The binder covers a surface of a copper(I)-binding protein from Xanthomonadaceae made of β-strands and neighbouring loops, where methionines and other nonpolar side chains mingle with charged ones.

Target sequence: MKLPLASLLALLLAACQPTPQGAAGDGGHASGISVASPWLRETPPGAPVVGGFLTLQNPSSGDDRLLAVESALAQRIEIHAMRDEGGVARMRELADGLPLPGGATVELQPGGHHLMFIQPQRPLQAGEHVEATLVFERAGRVPVTFEVRPLSASGASPHH

Starting design, an 80-residue minibinder: DYDDELKEYTVTLTVIDKDGNEETGTITVTVKKNSSSPVVDYIIINGVQVIVEVTEEDGEPKVLVEAFLSEDIELRRTVQ

Predicted structure:
């Protein structure tokens, strides 16, 4: 009866229009940056900082940079680099932001680079969600929601 | 039995500040043999919160550390 199934199929072929963005339900919405698995570690009582983790993918050919993270949870959120060389881990703030080379995937994970939410305004319990904004040099402001995971969850078994 | 799958490791952690001052702490963790599910614990060394994640595979411990301080530090670790 209805011609729409055949027309819908043909319309899908003729509509090589880039409208699949409307079906992209990821944890964060990047203007050219893909954000995956944003999570925060549940805090021990009295902890002065909360560790934050996520994966960033820059699918464009141009370089970008994560300049800042903003959230009502903490007035100061730092991006930290960690390198482990010869059994010595060196940790420092990336005051100029985190580089995102064109085509690269950059992981912030336990034992590696990470976010530090300094002096959070409240303790976090597993299962909570925390709103934040990632500020990129080129992609601009991207809202994300961090999931709070249990302290005992390294959670990130295989990253591969 | 459950106990037959456990092994105890001692992790020694040394925090070195930018001036070269060193502070050392020790934490003991018990992990399940050949498990990718790490044991996560923490220790405070001279005011620095250090989270320690330990797994074990084929008698070899794998130790990841996270130190939370807003200044540059070095963290050395050994495990036994």
């Amino acid at each position: 009866m209805k011609l729409p199934l055949a027309s819908l199929l043909a319309l899908l072929l003729a509509a090589c229009q880039p409208t699949p963005q409307g079906a992209a339900g990821d944890g964060g919405h990047a203007s050219g940056i893909s954000v995956a698995s944003p999570w925060l570690r549940e805090t021990p009582p009295g902890a002065p900082v909360v560790g934050g983790f996520l994966t960033l993918q820059n699918p464009s050919s141009g370089d970008d940079r994560l300049l800042a993270v903003e959230s009502a949870l903490a007035q100061r959120i730092e991006i930290h680099a960690m390198r482990d060389e010869g059994g010595v881990a060196r940790m420092r703030e990336l005051a100029d932001g985190l580089p995102l080379p064109g085509g690269a995937t950059v992981e912030l994970q336990p034992g590696g680079h990470h976010l530090m939410f300094i002096q959070p305004q409240r303790p976090l319990q597993a299962g909570e969600h925390v709103e934040a904004t990632l500020v990129f040099e080129r992609a601009g402001r991207v809202p994300v929601t961090f999931e709070v995971r249990p302290l005992s969850a390294s959670g990130a078994s295989p990253h591969h | 039995d459950y106990d037959d799958e456990l092994k105890e490791y001692t992790v020694t952690l040394t925090v070195i500040d930018k001036d070269g001052n060193e502070e050392t702490g020790t934490i003991t963790v018990t992990v399940k043999k050949n498990s990718s599910s790490p044991v996560v614990d923490y220790i405070i060394i001279n005011g620095v919160q250090v989270i320690v994640e330990v797994t074990e595979e084929d008698g070899e411990p794998k130790v990841l550390v996270e130190a939370f301080l807003s200044e540059d530090i070095e963290l050395r670790r050994t495990v036994q």

Nothing here is measured: the structures are computer predictions, and each effect comes from comparing predicted interfaces. Mutations are always in the binder, and each variant is made from and judged against the parent, the best design so far.

## Variant 1

Gln49Asp, Glu53Tyr and Leu75Ile: keep or toss?

Result: Either; predicted binding is about the same, so the parent stays. Position 53 trades a salt bridge to target Arg41 for a hydrogen bond and packing, which may compensate. Binder Ile75 keeps its backbone hydrogen bond to target Ala89.

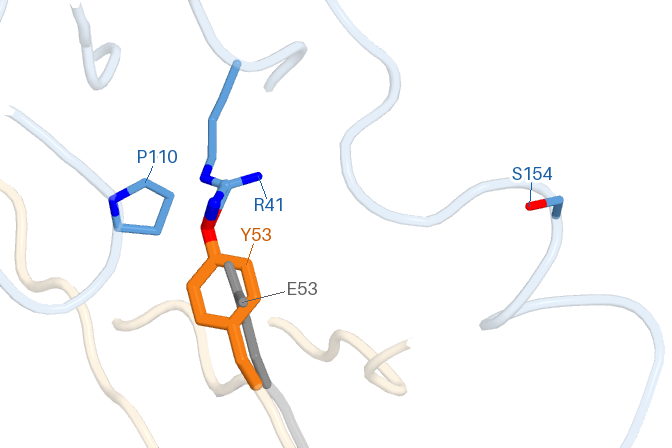
Glu53Tyr near target Arg41, Pro110 and Ser154, with the old side chain gray, the new one orange and target residues blue. Only one of the repeated predictions is pictured each time, with dashes for its possible hydrogen bonds; the text goes by what most predictions agree on, which may be fewer bonds.

## Variant 2

Which binds more tightly, the Glu66Lys and Phe68Leu variant or the parent?

Result: The parent is predicted to. Binder Glu66 pairs with target Arg41, while Phe68 rests on target Val49, Gly51 and Met116. The variant cannot be placed reliably; charge repulsion, a smaller nonpolar side chain, or both could be responsible.

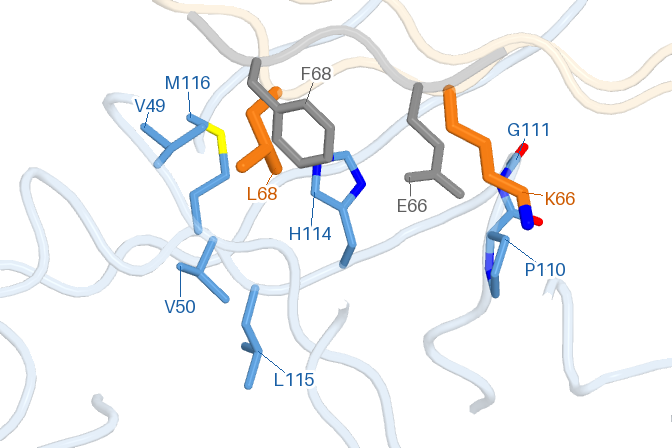
Glu66Lys and Phe68Leu, laid onto the parent's pose, near target Val49, Pro110 and Met116.

## Variant 3

What are Ile51Phe and Arg77Phe likely to do to binding?

Result: Diminish it, by prediction. In the parent, Ile51 sits against target Arg41 and Leu151, and Arg77 pairs with target Asp84. No dependable pose emerges, but one phenylalanine might crowd its site, and the other cannot hydrogen-bond to the aspartate.

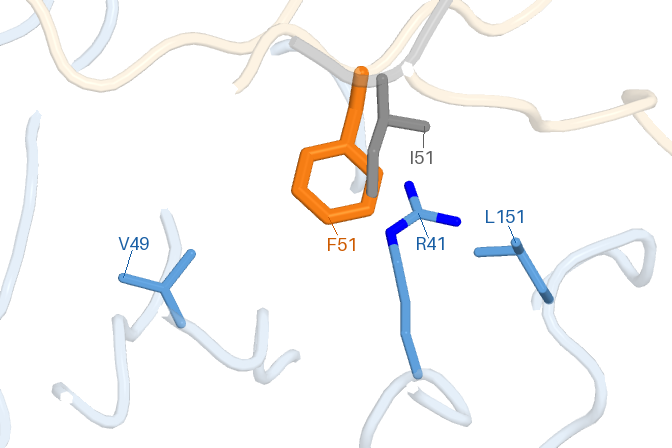
Ile51Phe near target Arg41, Val49 and Leu151.

## Variant 4

Would Glu74Arg be preferred over the parent?

Result: No; neither is predicted to bind better. The salt bridge to target Arg90 gives way to neighbouring like charges, yet packing against target Val88 and Arg90 survives. That bridge appears dispensable.

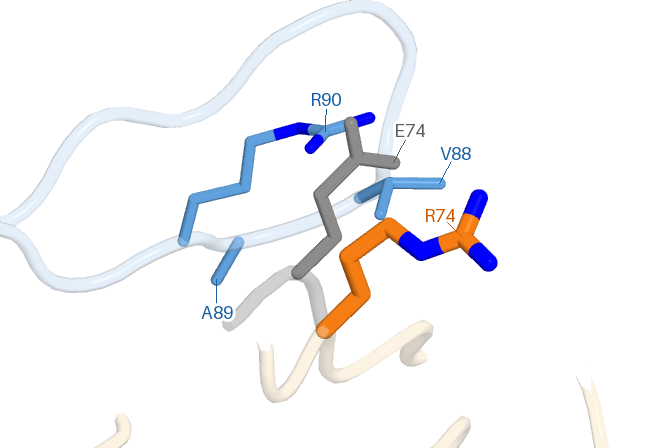
Glu74Arg near target Val88, Ala89 and Arg90.

## Variant 5

Are Tyr42Asn, Glu53Gln and Glu74Gln likely to strengthen binding?

Result: No, the predicted effect is about neutral. Position 42 leaves target Pro44, position 53 loses its salt bridge to target Arg41, and Gln74 hydrogen-bonds to target Arg90. Neither acid seems essential.

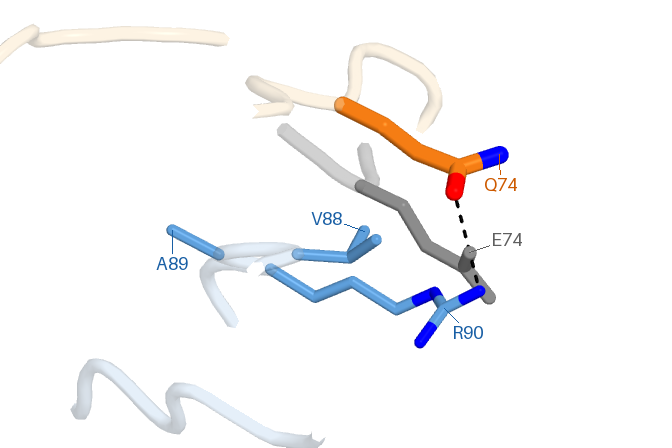
Glu74Gln near target Val88, Ala89 and Arg90.

## Variant 6

What is the net effect of Ser36Val, Ile51Met and Glu74Asp?

Result: Essentially none in predicted binding. Binder Asp74 pairs with both target Arg90 and Arg92, while Met51 only grazes the target and position 36 still makes no steady contact. Gains and losses may cancel.

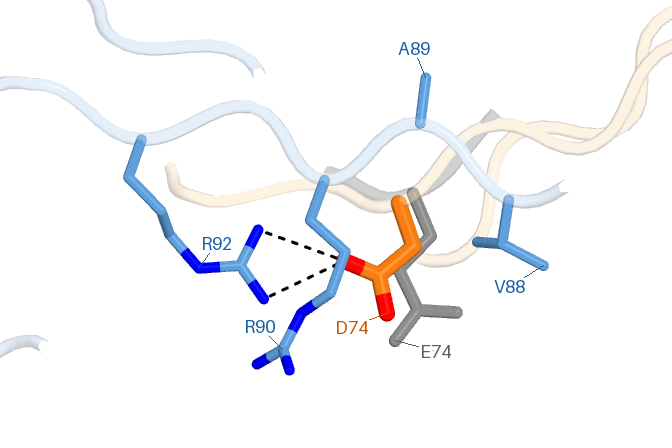
Glu74Asp near target Val88, Arg90 and Arg92.

## Variant 7

Leu69Lys and Ile73Val: keep or toss?

Result: Keep; predicted binding improves, making this the parent. Loop position 69 still just brushes target His80 and Met116, and Val73 retains the packing and backbone hydrogen bond with target Met91. Binder Gln49 gains a hydrogen bond to target Val49's backbone, but the mutated residues' own contacts do not explain the gain.

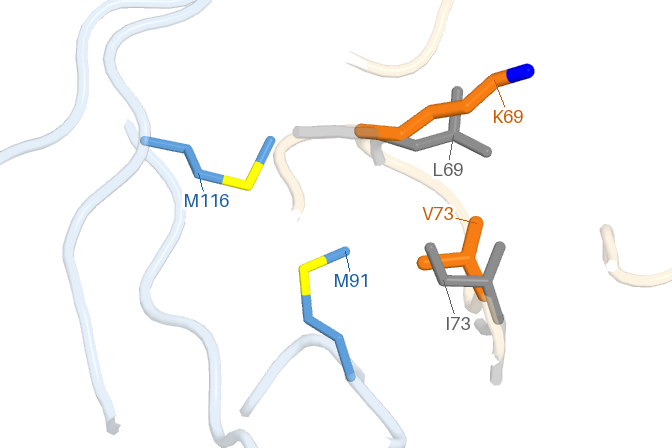
Ile73Val and Leu69Lys near target Met91 and Met116.

## Variant 8

Which binds more tightly, the Glu53Ser, Ala67Asn and Arg77Trp variant or the parent?

Result: The parent, by a wide predicted margin. Its residues at these positions meet target Arg41, Met91 and Asp84, respectively. The variant's placement is uncertain, so a clash from the bulky tryptophan is only one possibility.

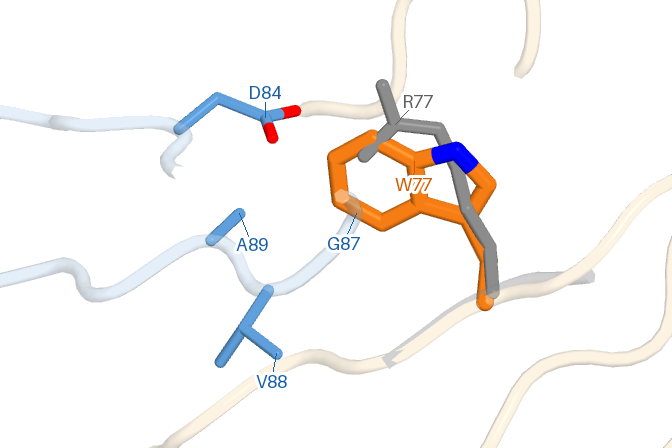
Arg77Trp, laid onto the parent's pose, near target Asp84, Gly87 and Val88.

## Variant 9

What are Asp72Glu and Arg77Lys likely to do to binding?

Result: Next to nothing is predicted. Both preserve charge and contacts: Glu72 lies against target Arg92, and Lys77 keeps the salt bridge to target Asp84 and the backbone bond to Gly87.

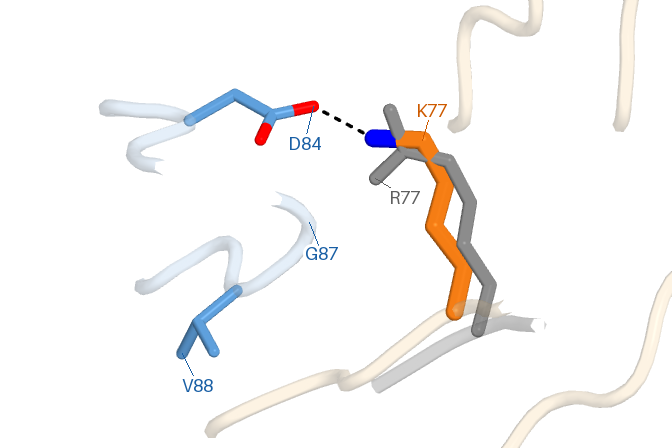
Arg77Lys near target Asp84, Gly87 and Val88.

## Variant 10

Would Arg77Tyr be preferred over the parent?

Result: Yes, it is predicted to bind better and becomes the parent. Tyrosine replaces the salt bridge to target Asp84 with a hydrogen bond and packing, while still holding target Gly87. A ring tipped with a hydroxyl may suit this spot; phenylalanine and tryptophan lack that group, though neither was tested alone.

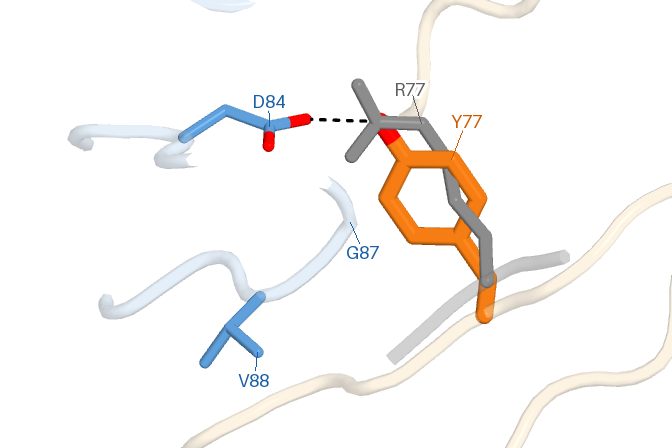
Arg77Tyr near target Asp84, Gly87 and Val88.

## Variant 11

Is Tyr42Ile likely to strengthen binding?

Result: No, it is predicted to be about neutral, and the parent stays. Isoleucine gives up a hydrogen bond to target Pro45's backbone, keeps touching Pro44 and adds Leu151, apparently an even exchange.

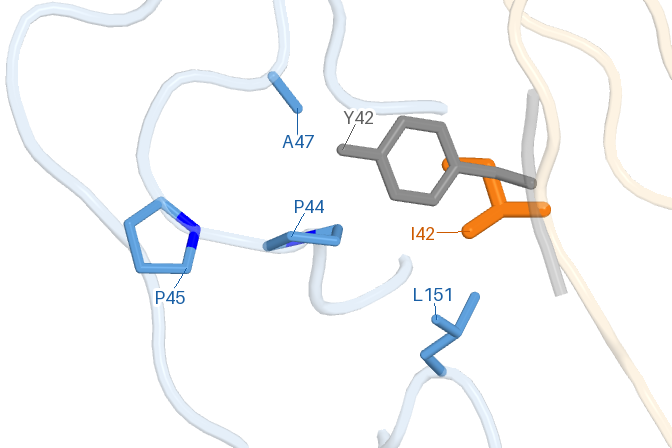
Tyr42Ile near target Pro44, Pro45 and Leu151.

## Variant 12

What is the net effect of Glu66Gln, Ser70Glu and Arg76Ser?

Result: A large loss in predicted binding. Binder Gln66 finds hydrogen bonds to target Gly111, Gly112 and His114 but forfeits the Arg41 salt bridge. Position 70 loses hydrogen bonds to target Arg76 and Glu78, binder Ser76 scarcely reaches target Val88, and binder Tyr77 lets go of target Asp84. Any of these losses could contribute.

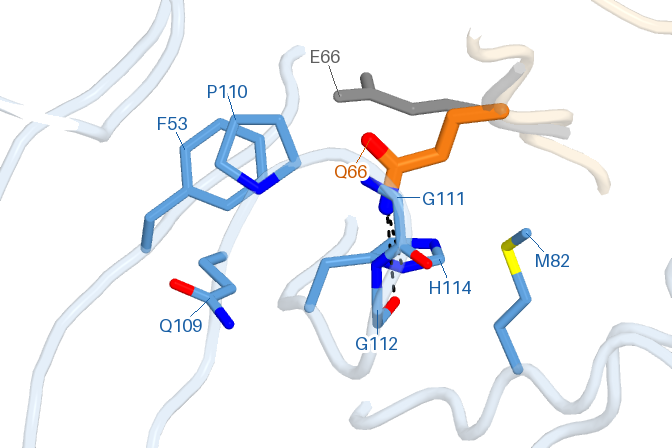
Glu66Gln near target Pro110, Gly111, Gly112 and His114.

## Variant 13

Leu64Phe and Tyr77Arg: keep or toss?

Result: Toss; predicted binding worsens sharply. Unlike leucine, Phe64 does not settle against target Pro110 and Gly111. Binder Arg77 regains the salt bridge to target Asp84 but loses Gly87, and binder Ser70 loses its hydrogen bonds. Undoing the favorable tyrosine probably accounts for part of the drop.

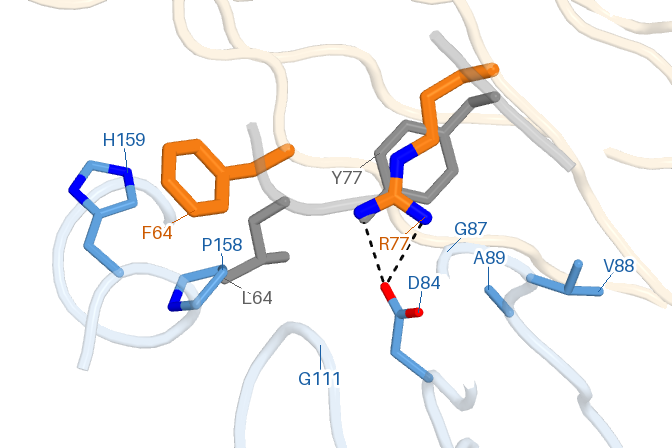
Tyr77Arg and Leu64Phe near target Asp84, Gly87 and Gly111.

## Variant 14

Which binds more tightly, the Glu74Gln and Arg76Tyr variant or the parent?

Result: The parent is predicted to, by far. Binder Gln74 hydrogen-bonds to target Arg90 but leaves Val88, which Tyr76 still touches. Binder Ser70 and Tyr77 lose their side-chain hydrogen bonds. Since Gln74 was tolerated earlier, suspicion falls on replacing binder Arg76, even though it lies near target Arg90's like charge.

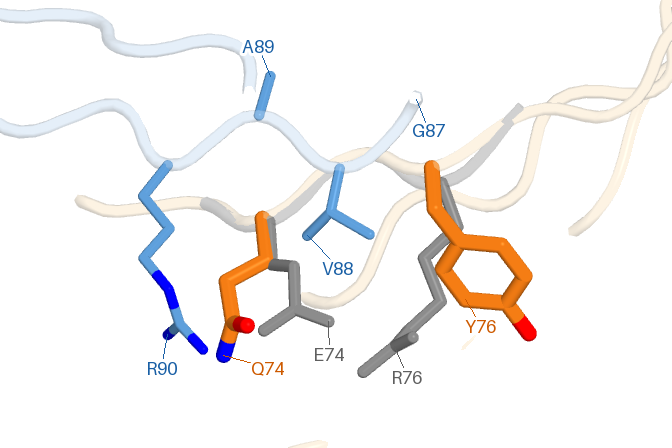
Glu74Gln and Arg76Tyr near target Val88 and Arg90.

## Variant 15

What are Val40Trp and Glu53Asp likely to do to binding?

Result: Diminish it greatly, by prediction. Binder Trp40 packs against target Leu151 and hydrogen-bonds to its backbone but loses Ser152, while Asp53 keeps the salt bridge to target Arg41. These modest contact changes do not explain so large a drop.

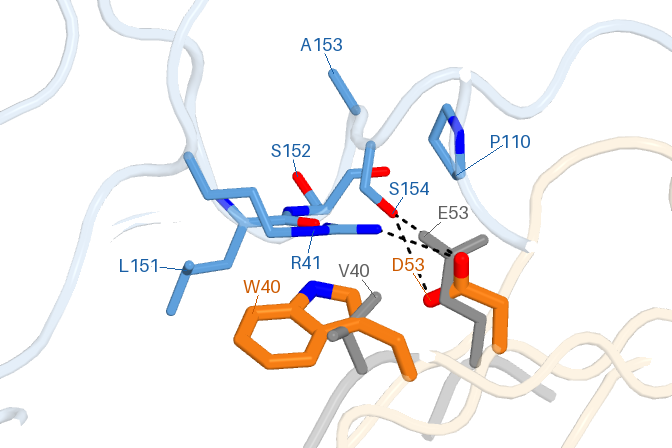
Val40Trp and Glu53Asp near target Arg41, Leu151 and Ser152.

## Variant 16

Would Gly25Ala, Tyr42Ile and Asp72Pro together be preferred over the parent?

Result: Yes, predicted binding is better, and all three are kept. Binder Ala25 makes no steady contact, Ile42 shifts from target Pro44 and Pro45 to Leu151, and Pro72 still rests on target Arg92. Tyr42Ile alone was neutral, so the gain may involve alanine steadying its strand or proline stiffening its loop.

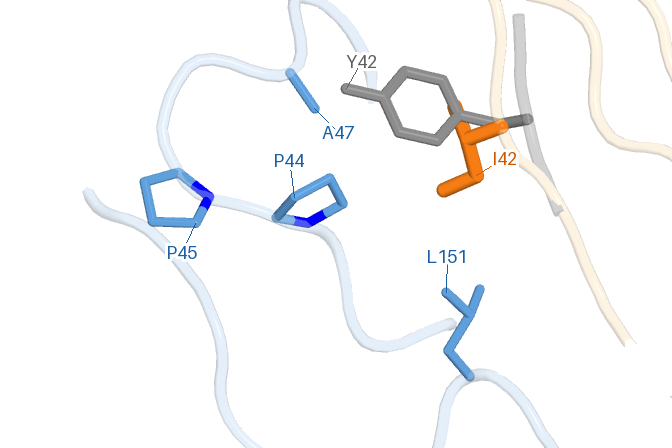
Tyr42Ile near target Pro44, Pro45 and Leu151.

## What this target wants

Variant 16 is the best design, with a confidently modelled interface and far better predicted binding than the start. It carries Gly25Ala, Tyr42Ile, Leu69Lys, Asp72Pro, Ile73Val and Arg77Tyr.

Final sequence: DYDDELKEYTVTLTVIDKDGNEETATITVTVKKNSSSPVVDIIIINGVQVIVEVTEEDGEPKVLVEAFKSEPVELRYTVQ

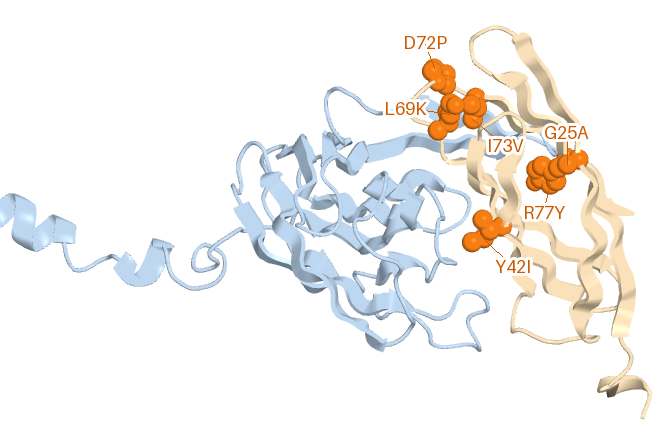
The final complex, target pale blue and binder pale orange, with side chains that differ from the start as orange spheres.

The predictions favor a binder strand whose backbone pairs, at positions 73, 75 and 77, with target Met91, Ala89 and Gly87. Tyrosine at 77, facing target Asp84, is the only gain traced to a single mutation.

They also favor nonpolar cover: binder Phe68 on target Val49, Gly51 and Met116, Leu64 on target Pro110 and Gly111, and Val40 and Ile42 on target Leu151. The useful polar residues appear to be binder Glu66 opposite target Arg41, Ser70 by target Glu78, and binder Arg76 along target Val88. Binder positions 42, 53 and 74 accept varied side chains.

The predictions argue against large aromatics at binder positions 40, 51 and 64, phenylalanine or tryptophan at 77, and replacing binder Glu66, Phe68, Ser70 or Arg76. Each of these changes came with other mutations, so the individual blame remains uncertain.